Designing a nanobody against an SDR family oxidoreductase

The target is an SDR family oxidoreductase from Pseudomonadota.

Target sequence: MPGAGIYAATKSALLAIMRTLAVECGPRGIRVNAVSPGVILTPMAASALPKDTVNALASRSLLQRNGVPDDISGTVAWLLSDDASYVTGQEIMVDGCFNIGGMRQ

Starting nanobody, numbered sequentially along the chain: QVQLQESGGGLVQAGGSLRLSCAVSGSISSNSIFGWYRQAPGKQREFVASIFSSGGTSYRDSVKGRFTISRDNAKNTVYLQMNSLKPEDTAVYYCNAALVIGFIIFTGDRYWGQGTQVTVSS

Structure prediction before any mutation:
């Protein structure tokens, strides 16, 4: 995909910064994580796109559907909770495993 | 520095309603995520509701349809409207924030309020 190399390099730099912030903030009791969504469509955005485009995106995830904003909010709620108290310095992919599905199709 | 102060708790009969408020002070980004959590005695603190800067919301299944989270950016306040209260809703309710920069989320113990007690009698 055009521009994928620049996007990947930029994302890698931001994740490195995130890990550095996690190291620096940890002793102060601040957890630092990244949430990386996959294809997330609101119902309005999904209705605005060609049906073939929406279906092609959905088929590239292992869950065979596009994500919606509620798919992200549950992971974020968990990260904010005490149940994630030992989770820091992590990239949490919320993408229906889109990258692996896309590689096979 | 961010400070969060809950209010609006109290004693209410089952079936009743309460509105909790969380006043937010200090510098906080427009992209911050706010949430309500609750803790009953002897139990773990559990998720209740969250609201994103975009207005998107999420709820624990057991409160969906009964509770509504909202925010008033002009007043820098987050609300939890609790309707059709049940005795199992009895808990200390905490609000919290996550600071968001891009896709990076900062959270921790300092981003919690002091809590407000909600007691629902049968």
């Amino acid at each position: 995909m055009p521009g994928a190399g620049i996007y990947a390099a930029t994302k890698s730099a931001l994740l490195a910064i995130m890990r550095t912030l996690a190291v620096e903030c940890g002793p102060r009791g601040i957890r630092v994580n990244a949430v990386s969504p996959g294809v997330i469509l609101t119902p309005m955005a999904a209705s605005a796109l060609p049906k073939d485009t929406v279906n092609a995106l959905a088929s590239r995830s292992l869950l065979q559907r596009n994500g919606v904003p509620d798919d992200i909010s549950g992971t974020v709620a968990w990260l904010l909770s005490d149940d994630a108290s030992y989770v820091t310095g992590q990239e949490i992919m919320v993408d229906g495993c889109f990258n692996i599905g896309g590689m096979r199709q | 520095q961010v400070q969060l102060q809950e209010s609006g708790g109290g004693l209410v009969q089952a079936g009743g309603s309460l509105r909790l408020s969380c006043a937010v002070s200090g510098s906080i980004s427009s992209n911050s995520i706010f949430g309500w959590y609750r803790q009953a005695p002897g139990k773990q603190r559990e998720f209740v509701a969250s609201i994103f800067s975009s207005g998107g919301t999420s709820y624990r299944d057991s409160v969906k349809g009964r509770f509504t989270i909202s925010r008033d950016n002009a007043k820098n306040t987050v609300y939890l409207q609790m309707n059709s209260l049940k005795p199992e809703d009895t808990a200390v309710y905490y609000c919290n924030a996550a600071l968001v920069i891009g896709f990076i989320i900062f959270t921790g113990d300092r981003y919690w309020g002091q809590g407000t007690q909600v007691t629902v009698s049968s």

All the structures and binding effects we discuss are computed predictions, and none has been measured.

Round 1. According to the structural model, Asn96→Ser in the binder's CDR3 decreases binding. Asn96 only grazes the target's Leu80, yet with serine the model cannot place the binder reliably. So light a contact hardly explains that, though serine may be too short here. We keep the starting design.

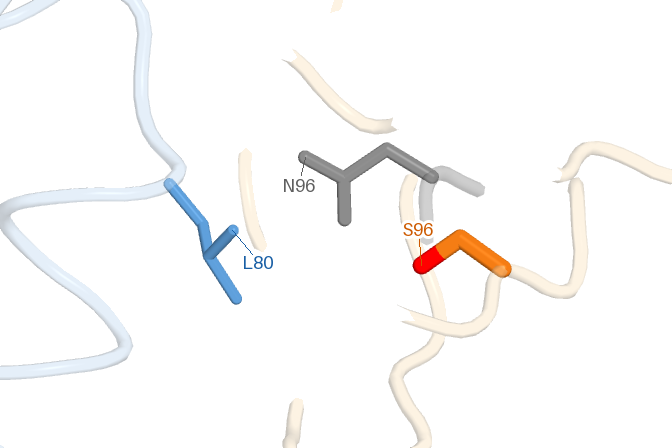
Asn96→Ser beside the target's Leu80, with the old side chain gray, the new one orange and target residues blue. In every panel, a dashed line is a polar contact in that particular model; only those that persist from model to model count as bonds in the text.

Round 2. The Phe103→Ile variant, also in CDR3, shows much better predicted binding. Phenylalanine touches the target's Leu14, Leu15, Ala34 and Val35. Isoleucine packs only against Ala34, while keeping the backbone hydrogen bond to Val35. Lost contacts do not explain a gain, but a branched, strand-favoring residue may pair more comfortably with the target's strand. This becomes the best design so far.

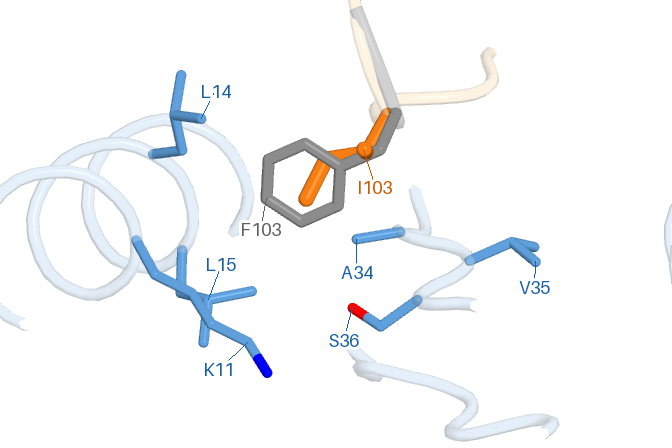
Phe103→Ile with the target's Leu14, Leu15, Ala34 and Val35.

Round 3. The swaps are Ser58→Asp in CDR2 and Ile104→Val in CDR3, and the computed verdict is destabilizing for binding. Aspartate keeps serine's hydrogen bond to the target's Ser73 but brings a negative charge close to its Asp70. Valine, like isoleucine, rests on the target's Met18. Repulsion is a plausible cause, although this round cannot separate the swaps. We keep neither.

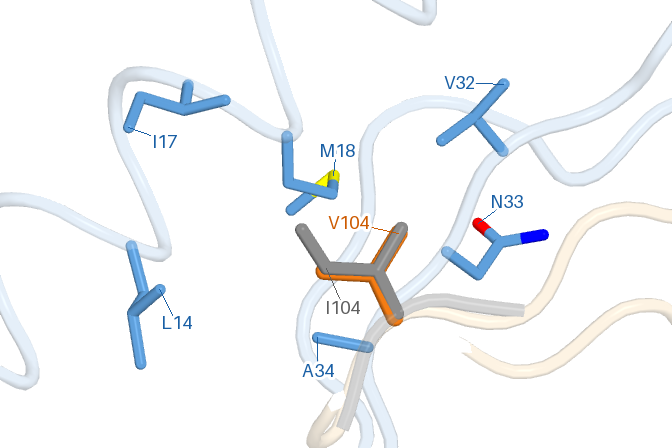
Ile104→Val with the target's Leu14, Ile17 and Met18.

Round 4. Asn96→Arg yields a binder predicted to grip the target more firmly than the best design so far. In the Ile103 design, Asn96 packs against the target's Leu80 and hydrogen-bonds to its backbone. Arginine does both, despite lying near the target's positive Arg31. Elsewhere, the binder's Tyr37 and Arg45 gain packing on the target's Leu80 and Asp82, and its Arg110 loses a like-charge encounter with the target's Arg28. The benefit may come from this wider settling. We carry Arg96 forward.

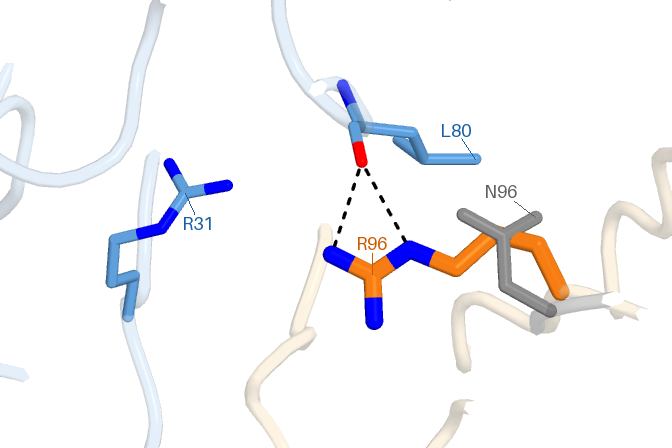
Asn96→Arg with the target's Arg31 and Leu80.

Round 5. Ser58→Arg, within the binder's CDR2, is predicted to disfavor binding. Arginine reaches the backbone of the target's Asp70 and lies against its Ser73 and Gly74, but gives up serine's hydrogen bond to Ser73. That lost bond may matter, though the contacts leave the cause uncertain. Ser58 stays.

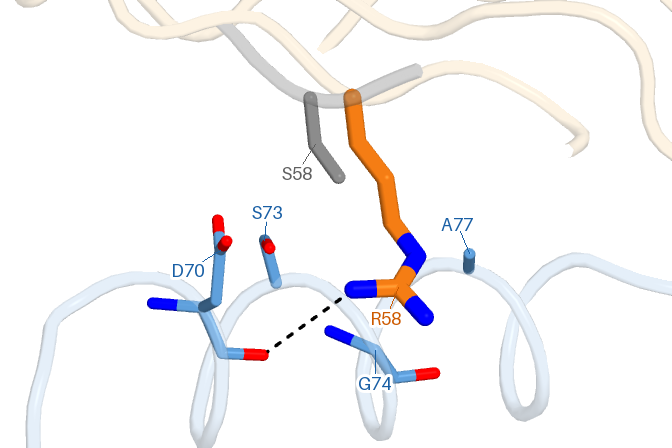
Ser58→Arg with the target's Asp70, Ser73 and Gly74.

Round 6. Arg96→Val, applied to this design, yields a looser binder in the model. Valine cannot hydrogen-bond to the backbone of the target's Leu80 and only brushes that residue. The binder's Tyr37 and Arg45 also lose packing on the target's Ser81 and Asp82. Position 96 seems to need reach and a hydrogen-bond donor, so we keep arginine.

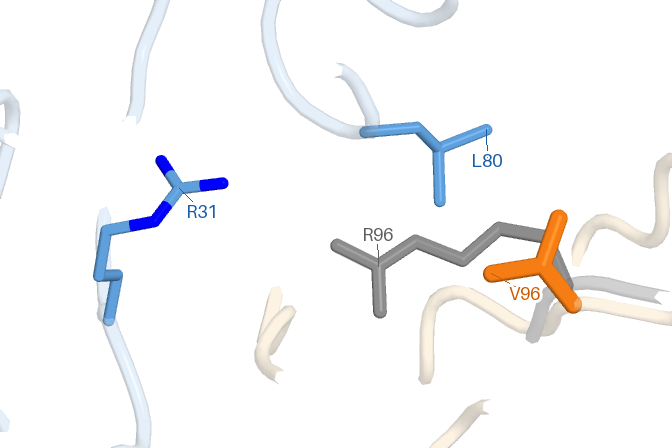
Arg96→Val with the target's Arg31 and Leu80.

Round 7. According to the structural model, Gly108→Leu in CDR3 decreases binding. Glycine skims the target's Gly29 and Ile30. Leucine packs against Ile30, and the binder's Asp109 gains a salt bridge to the target's Arg31, while its Arg45 loses packing on the target's Asp82. The added contacts do not pay off, perhaps because this stretch of loop suits a small residue. Gly108 stays.

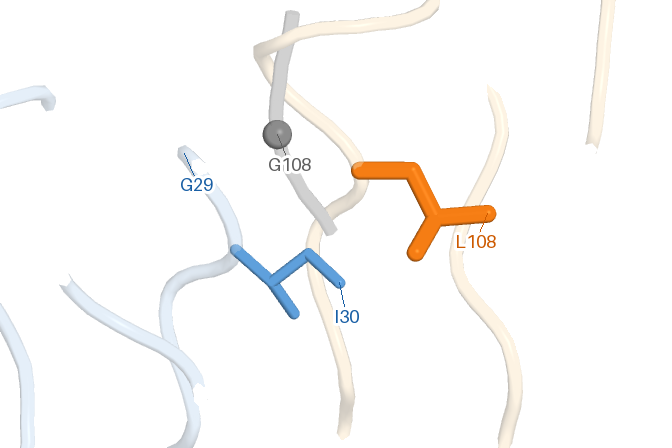
Gly108→Leu with the target's Gly29 and Ile30.

Round 8. The variant with Arg96→Trp and Ile103→Trp shows much poorer predicted binding. Arg96 bonds to the target's Leu80 and Ile103 to its Val35, but with both tryptophans no dependable binding arrangement emerges. Their large rings may crowd the interface, and we cannot say which matters more. We drop both.

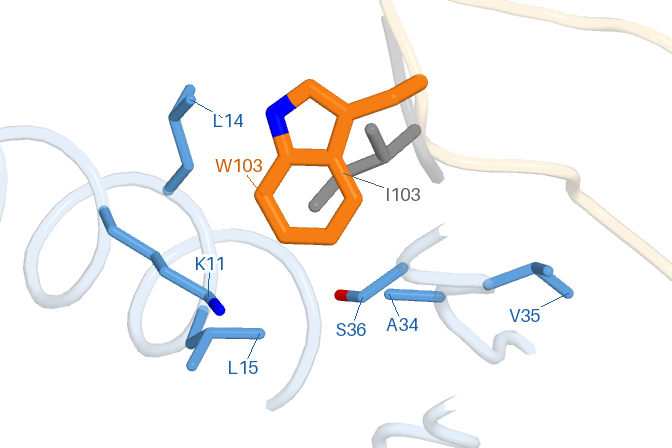
Ile103→Trp with the target's Leu14, Leu15, Ala34 and Val35.

Round 9. The swaps are Phe52→Leu in CDR2 and Arg110→Val in CDR3, and the computed verdict is strongly destabilizing. Leucine keeps phenylalanine's contacts with the target's Ser73 and Val76 and adds Ile72. Valine trades arginine's hydrogen bond to the backbone of the target's Arg28 for packing on Ile30. Meanwhile, the binder's framework Tyr37 loses its hold on the target's Ala77, Leu80 and Ser81, suggesting that the binder shifts. Either swap could be responsible, and neither is kept.

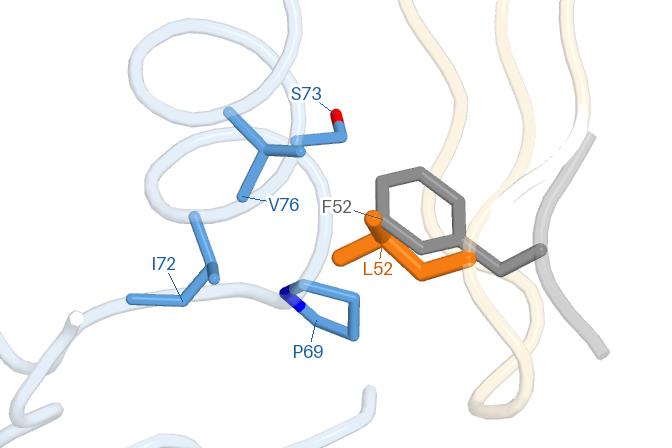
Phe52→Leu with the target's Ile72, Ser73 and Val76.

Round 10. Ser58→Arg together with Phe106→Met yields a binder predicted to grip more firmly than the best design so far. This time Arg58 keeps the hydrogen bond to the target's Ser73 while also bonding to the Asp70 backbone. In CDR3, methionine retains phenylalanine's packing on the target's Ile30 and Val32 but leaves Leu21. Since Arg58 alone fared worse, the gain appears to need Met106, whose flexible chain may fit more easily. We never see Met106 alone, so the two may cooperate. Both go forward.

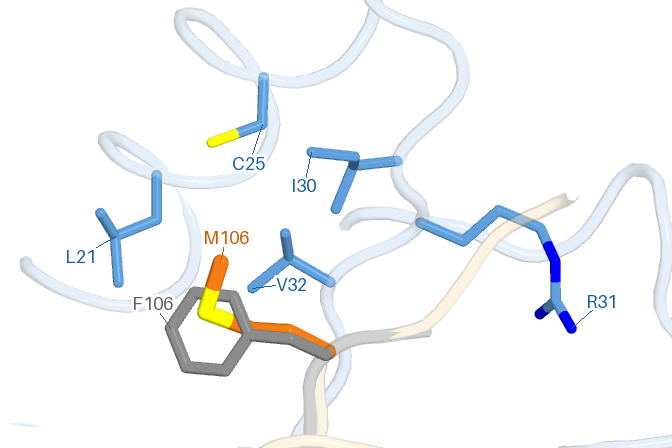
Phe106→Met with the target's Leu21, Ile30 and Val32.

Round 11. Ala98→Leu, within CDR3, is predicted to disfavor binding strongly. Alanine's methyl group sits against the target's Leu80, and with leucine the model finds no convincing complex. There is probably no room for a larger side chain against this helix. Ala98 stays.

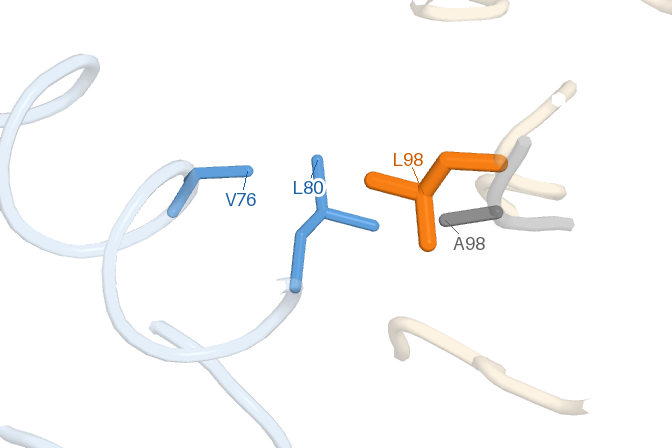
Ala98→Leu with the target's Val76 and Leu80.

Round 12. Arg110→Trp, applied to this design, yields a much looser binder in the model. Tryptophan lies against the target's Ile30 but gives up the hydrogen bond to its Arg28 backbone, and the binder's Ile105 loses touch with the target's Leu79. Hydrophobic packing seems a poor substitute for that polar link. We keep Arg110.

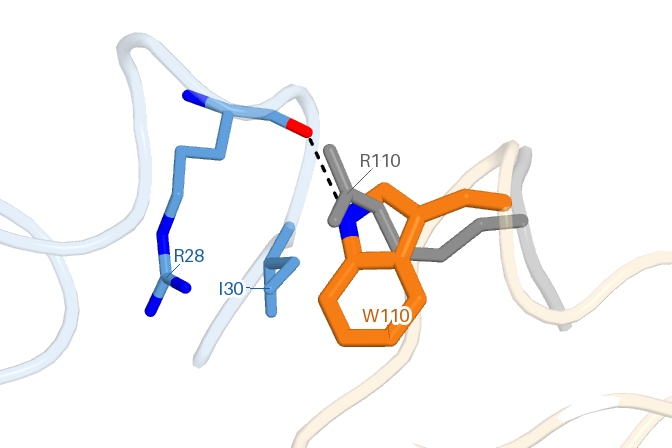
Arg110→Trp with the target's Arg28 and Ile30.

Round 13. According to the structural model, Ile104→Val by itself leaves binding essentially unaffected. Isoleucine touches the target's Ile17 and Met18, whereas valine touches Leu14 and Met18, so either branched side chain seems to serve against this helix. That points toward Asp58 as the trouble in round 3, albeit in a different background. With nothing gained, Ile104 stays.

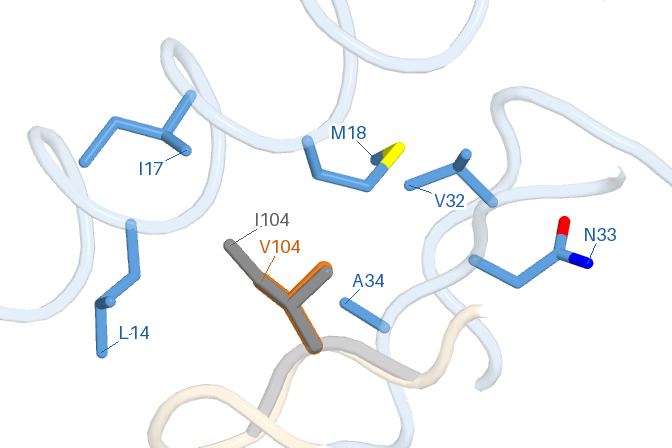
Ile104→Val with the target's Leu14, Ile17 and Met18.

Round 14. The variant with Ile104→Val and Gly108→Asn shows much poorer predicted binding. Valine keeps only the contact with the target's Met18. Asparagine presses on the target's Ile30, and the binder's Asp109 makes new contacts with the target's Gly29 and Arg31. Because valine alone is neutral, suspicion falls on Asn108, which, like leucine, may rearrange the loop at a cost. We keep neither.

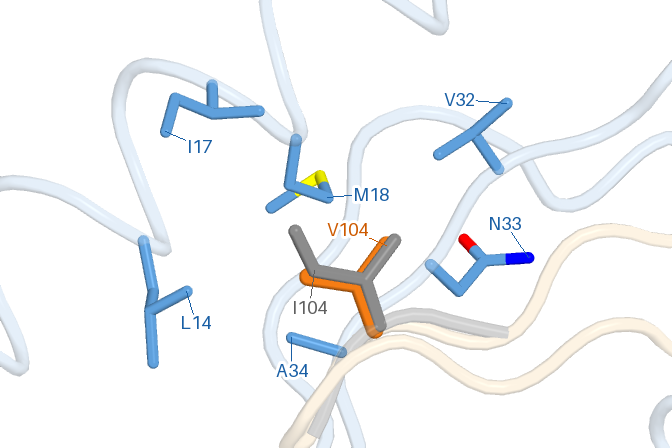
Ile104→Val with the target's Ile17 and Met18.

Round 15. The swap is Tyr111→Phe in CDR3, and the computed verdict is neutral for binding. Tyrosine makes only glancing contact with the target's Ile30, and phenylalanine sits more closely against it. The hydroxyl appears to matter little at this edge of the interface. We stay with Tyr111.

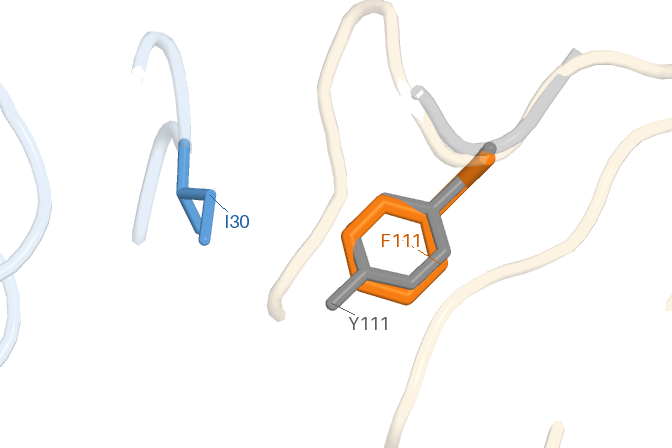
Tyr111→Phe with the target's Ile30.

Round 16. Thr107→Ile yields a binder predicted to grip far less firmly than the best design so far. The CDR3 backbone still hydrogen-bonds to the target's Arg31. Isoleucine adds packing on the target's Leu79 and Leu80, but the binder's Ile105 loses Leu79. The extra bulk may unseat its neighbor, though that same contact disappears harmlessly in round 13, so the explanation is incomplete. Thr107 stays.

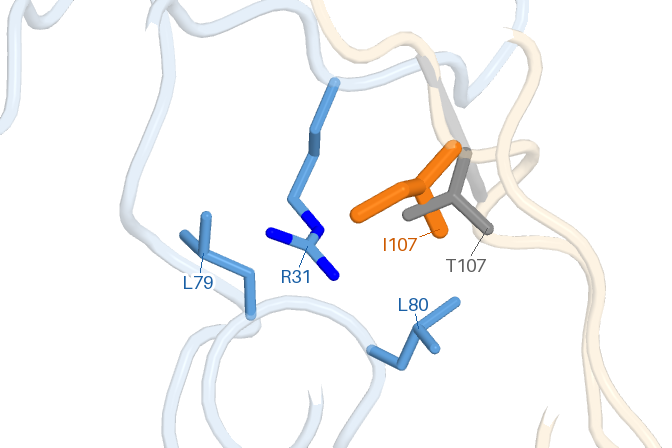
Thr107→Ile with the target's Arg31, Leu79 and Leu80.

Round 17. Arg110→Gly, within CDR3, is predicted to disfavor binding. The hydrogen bond to the target's Arg28 backbone goes, and glycine makes no lasting contact in its place. Every replacement here loses that bond, which suggests it is useful. We keep Arg110.

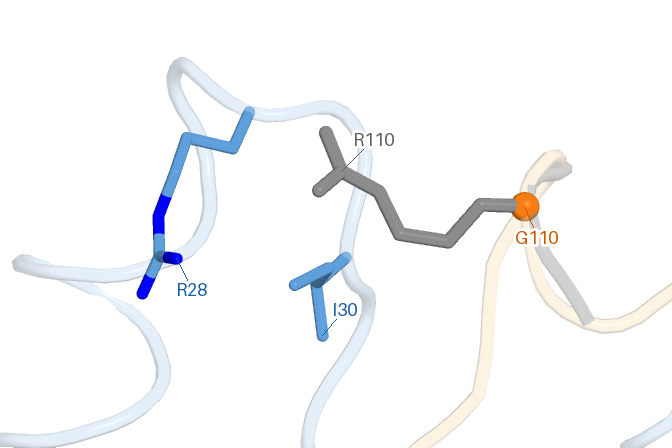
Arg110→Gly with the target's Arg28 and Ile30.

Round 18. Arg96→Lys, applied to this design, yields a roughly equivalent binder in the model. Lysine preserves both the packing on the target's Leu80 and the hydrogen bond to its backbone. It also avoids the close approach to the target's Arg31, with no evident benefit. A long, flexible donor seems to be what counts, and Arg96 stays.

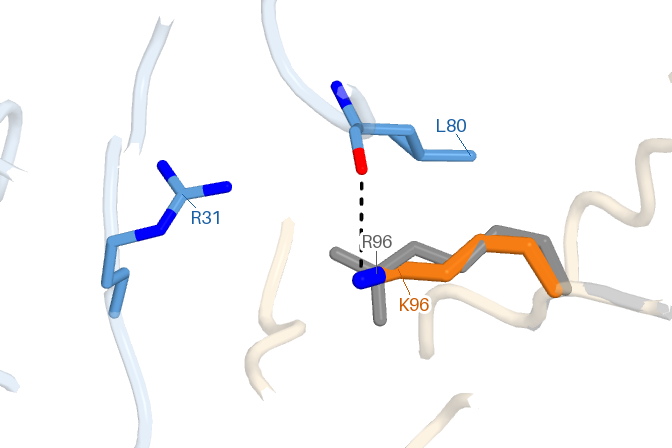
Arg96→Lys with the target's Arg31 and Leu80.

Round 19. According to the structural model, Gly108→Ser leaves binding about the same. Where glycine only skims the target, serine hydrogen-bonds to its Gly29 backbone and rests on Ile30. Serine is presumably small enough to leave the loop undisturbed, but the new contacts bring no clear gain. We keep Gly108.

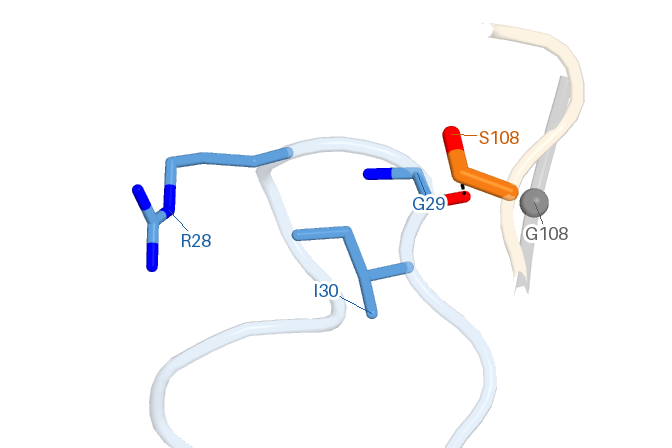
Gly108→Ser with the target's Gly29 and Ile30.

The best design overall is the one from round 10, carrying Ser58→Arg, Asn96→Arg, Phe103→Ile and Phe106→Met. It is predicted to bind far better than the starting nanobody, with a confidently modelled interface.

Final sequence: QVQLQESGGGLVQAGGSLRLSCAVSGSISSNSIFGWYRQAPGKQREFVASIFSSGGTRYRDSVKGRFTISRDNAKNTVYLQMNSLKPEDTAVYYCRAALVIGIIIMTGDRYWGQGTQVTVSS

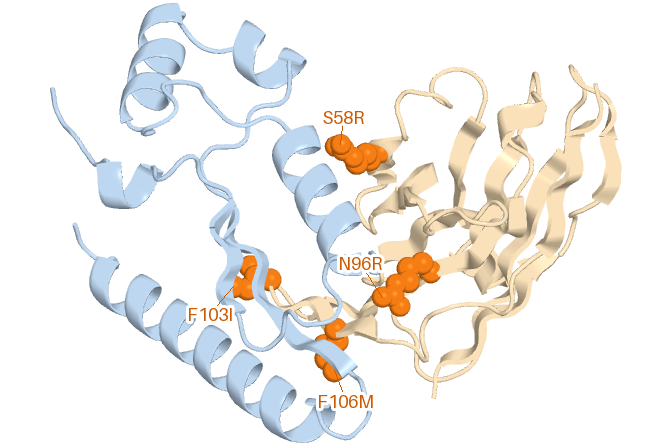
The final complex, with the target pale blue, the binder pale orange and side chains that differ from the start as orange spheres.

So what does this target want? The predictions favor a CDR3 that runs along the target's strand, with binder positions 103, 105 and 107 making backbone hydrogen bonds to the target's Val35, Asn33 and Arg31. Medium-sized hydrophobic side chains suit this stretch: isoleucine at 103 and 105, isoleucine or valine at 104, and methionine at 106, in company with Arg58.

Against the target's helix from Asp70 to Leu80, the modelled binder sets Ile33, Tyr37, Phe47 and Phe52, while its Arg45 forms a salt bridge with the target's Asp82 just beyond. The predictions also favor long hydrogen-bond donors that reach the target's backbone: arginine or lysine at 96 for Leu80, and arginine at 110 for Arg28. They favor staying small elsewhere, with alanine at 98, threonine at 107 and glycine or serine at 108. They argue against bulk at those positions, short side chains at 96, hydrophobic replacements at 110 and, more tentatively, a negative charge at 58. Added contacts alone are a poor guide to predicted binding.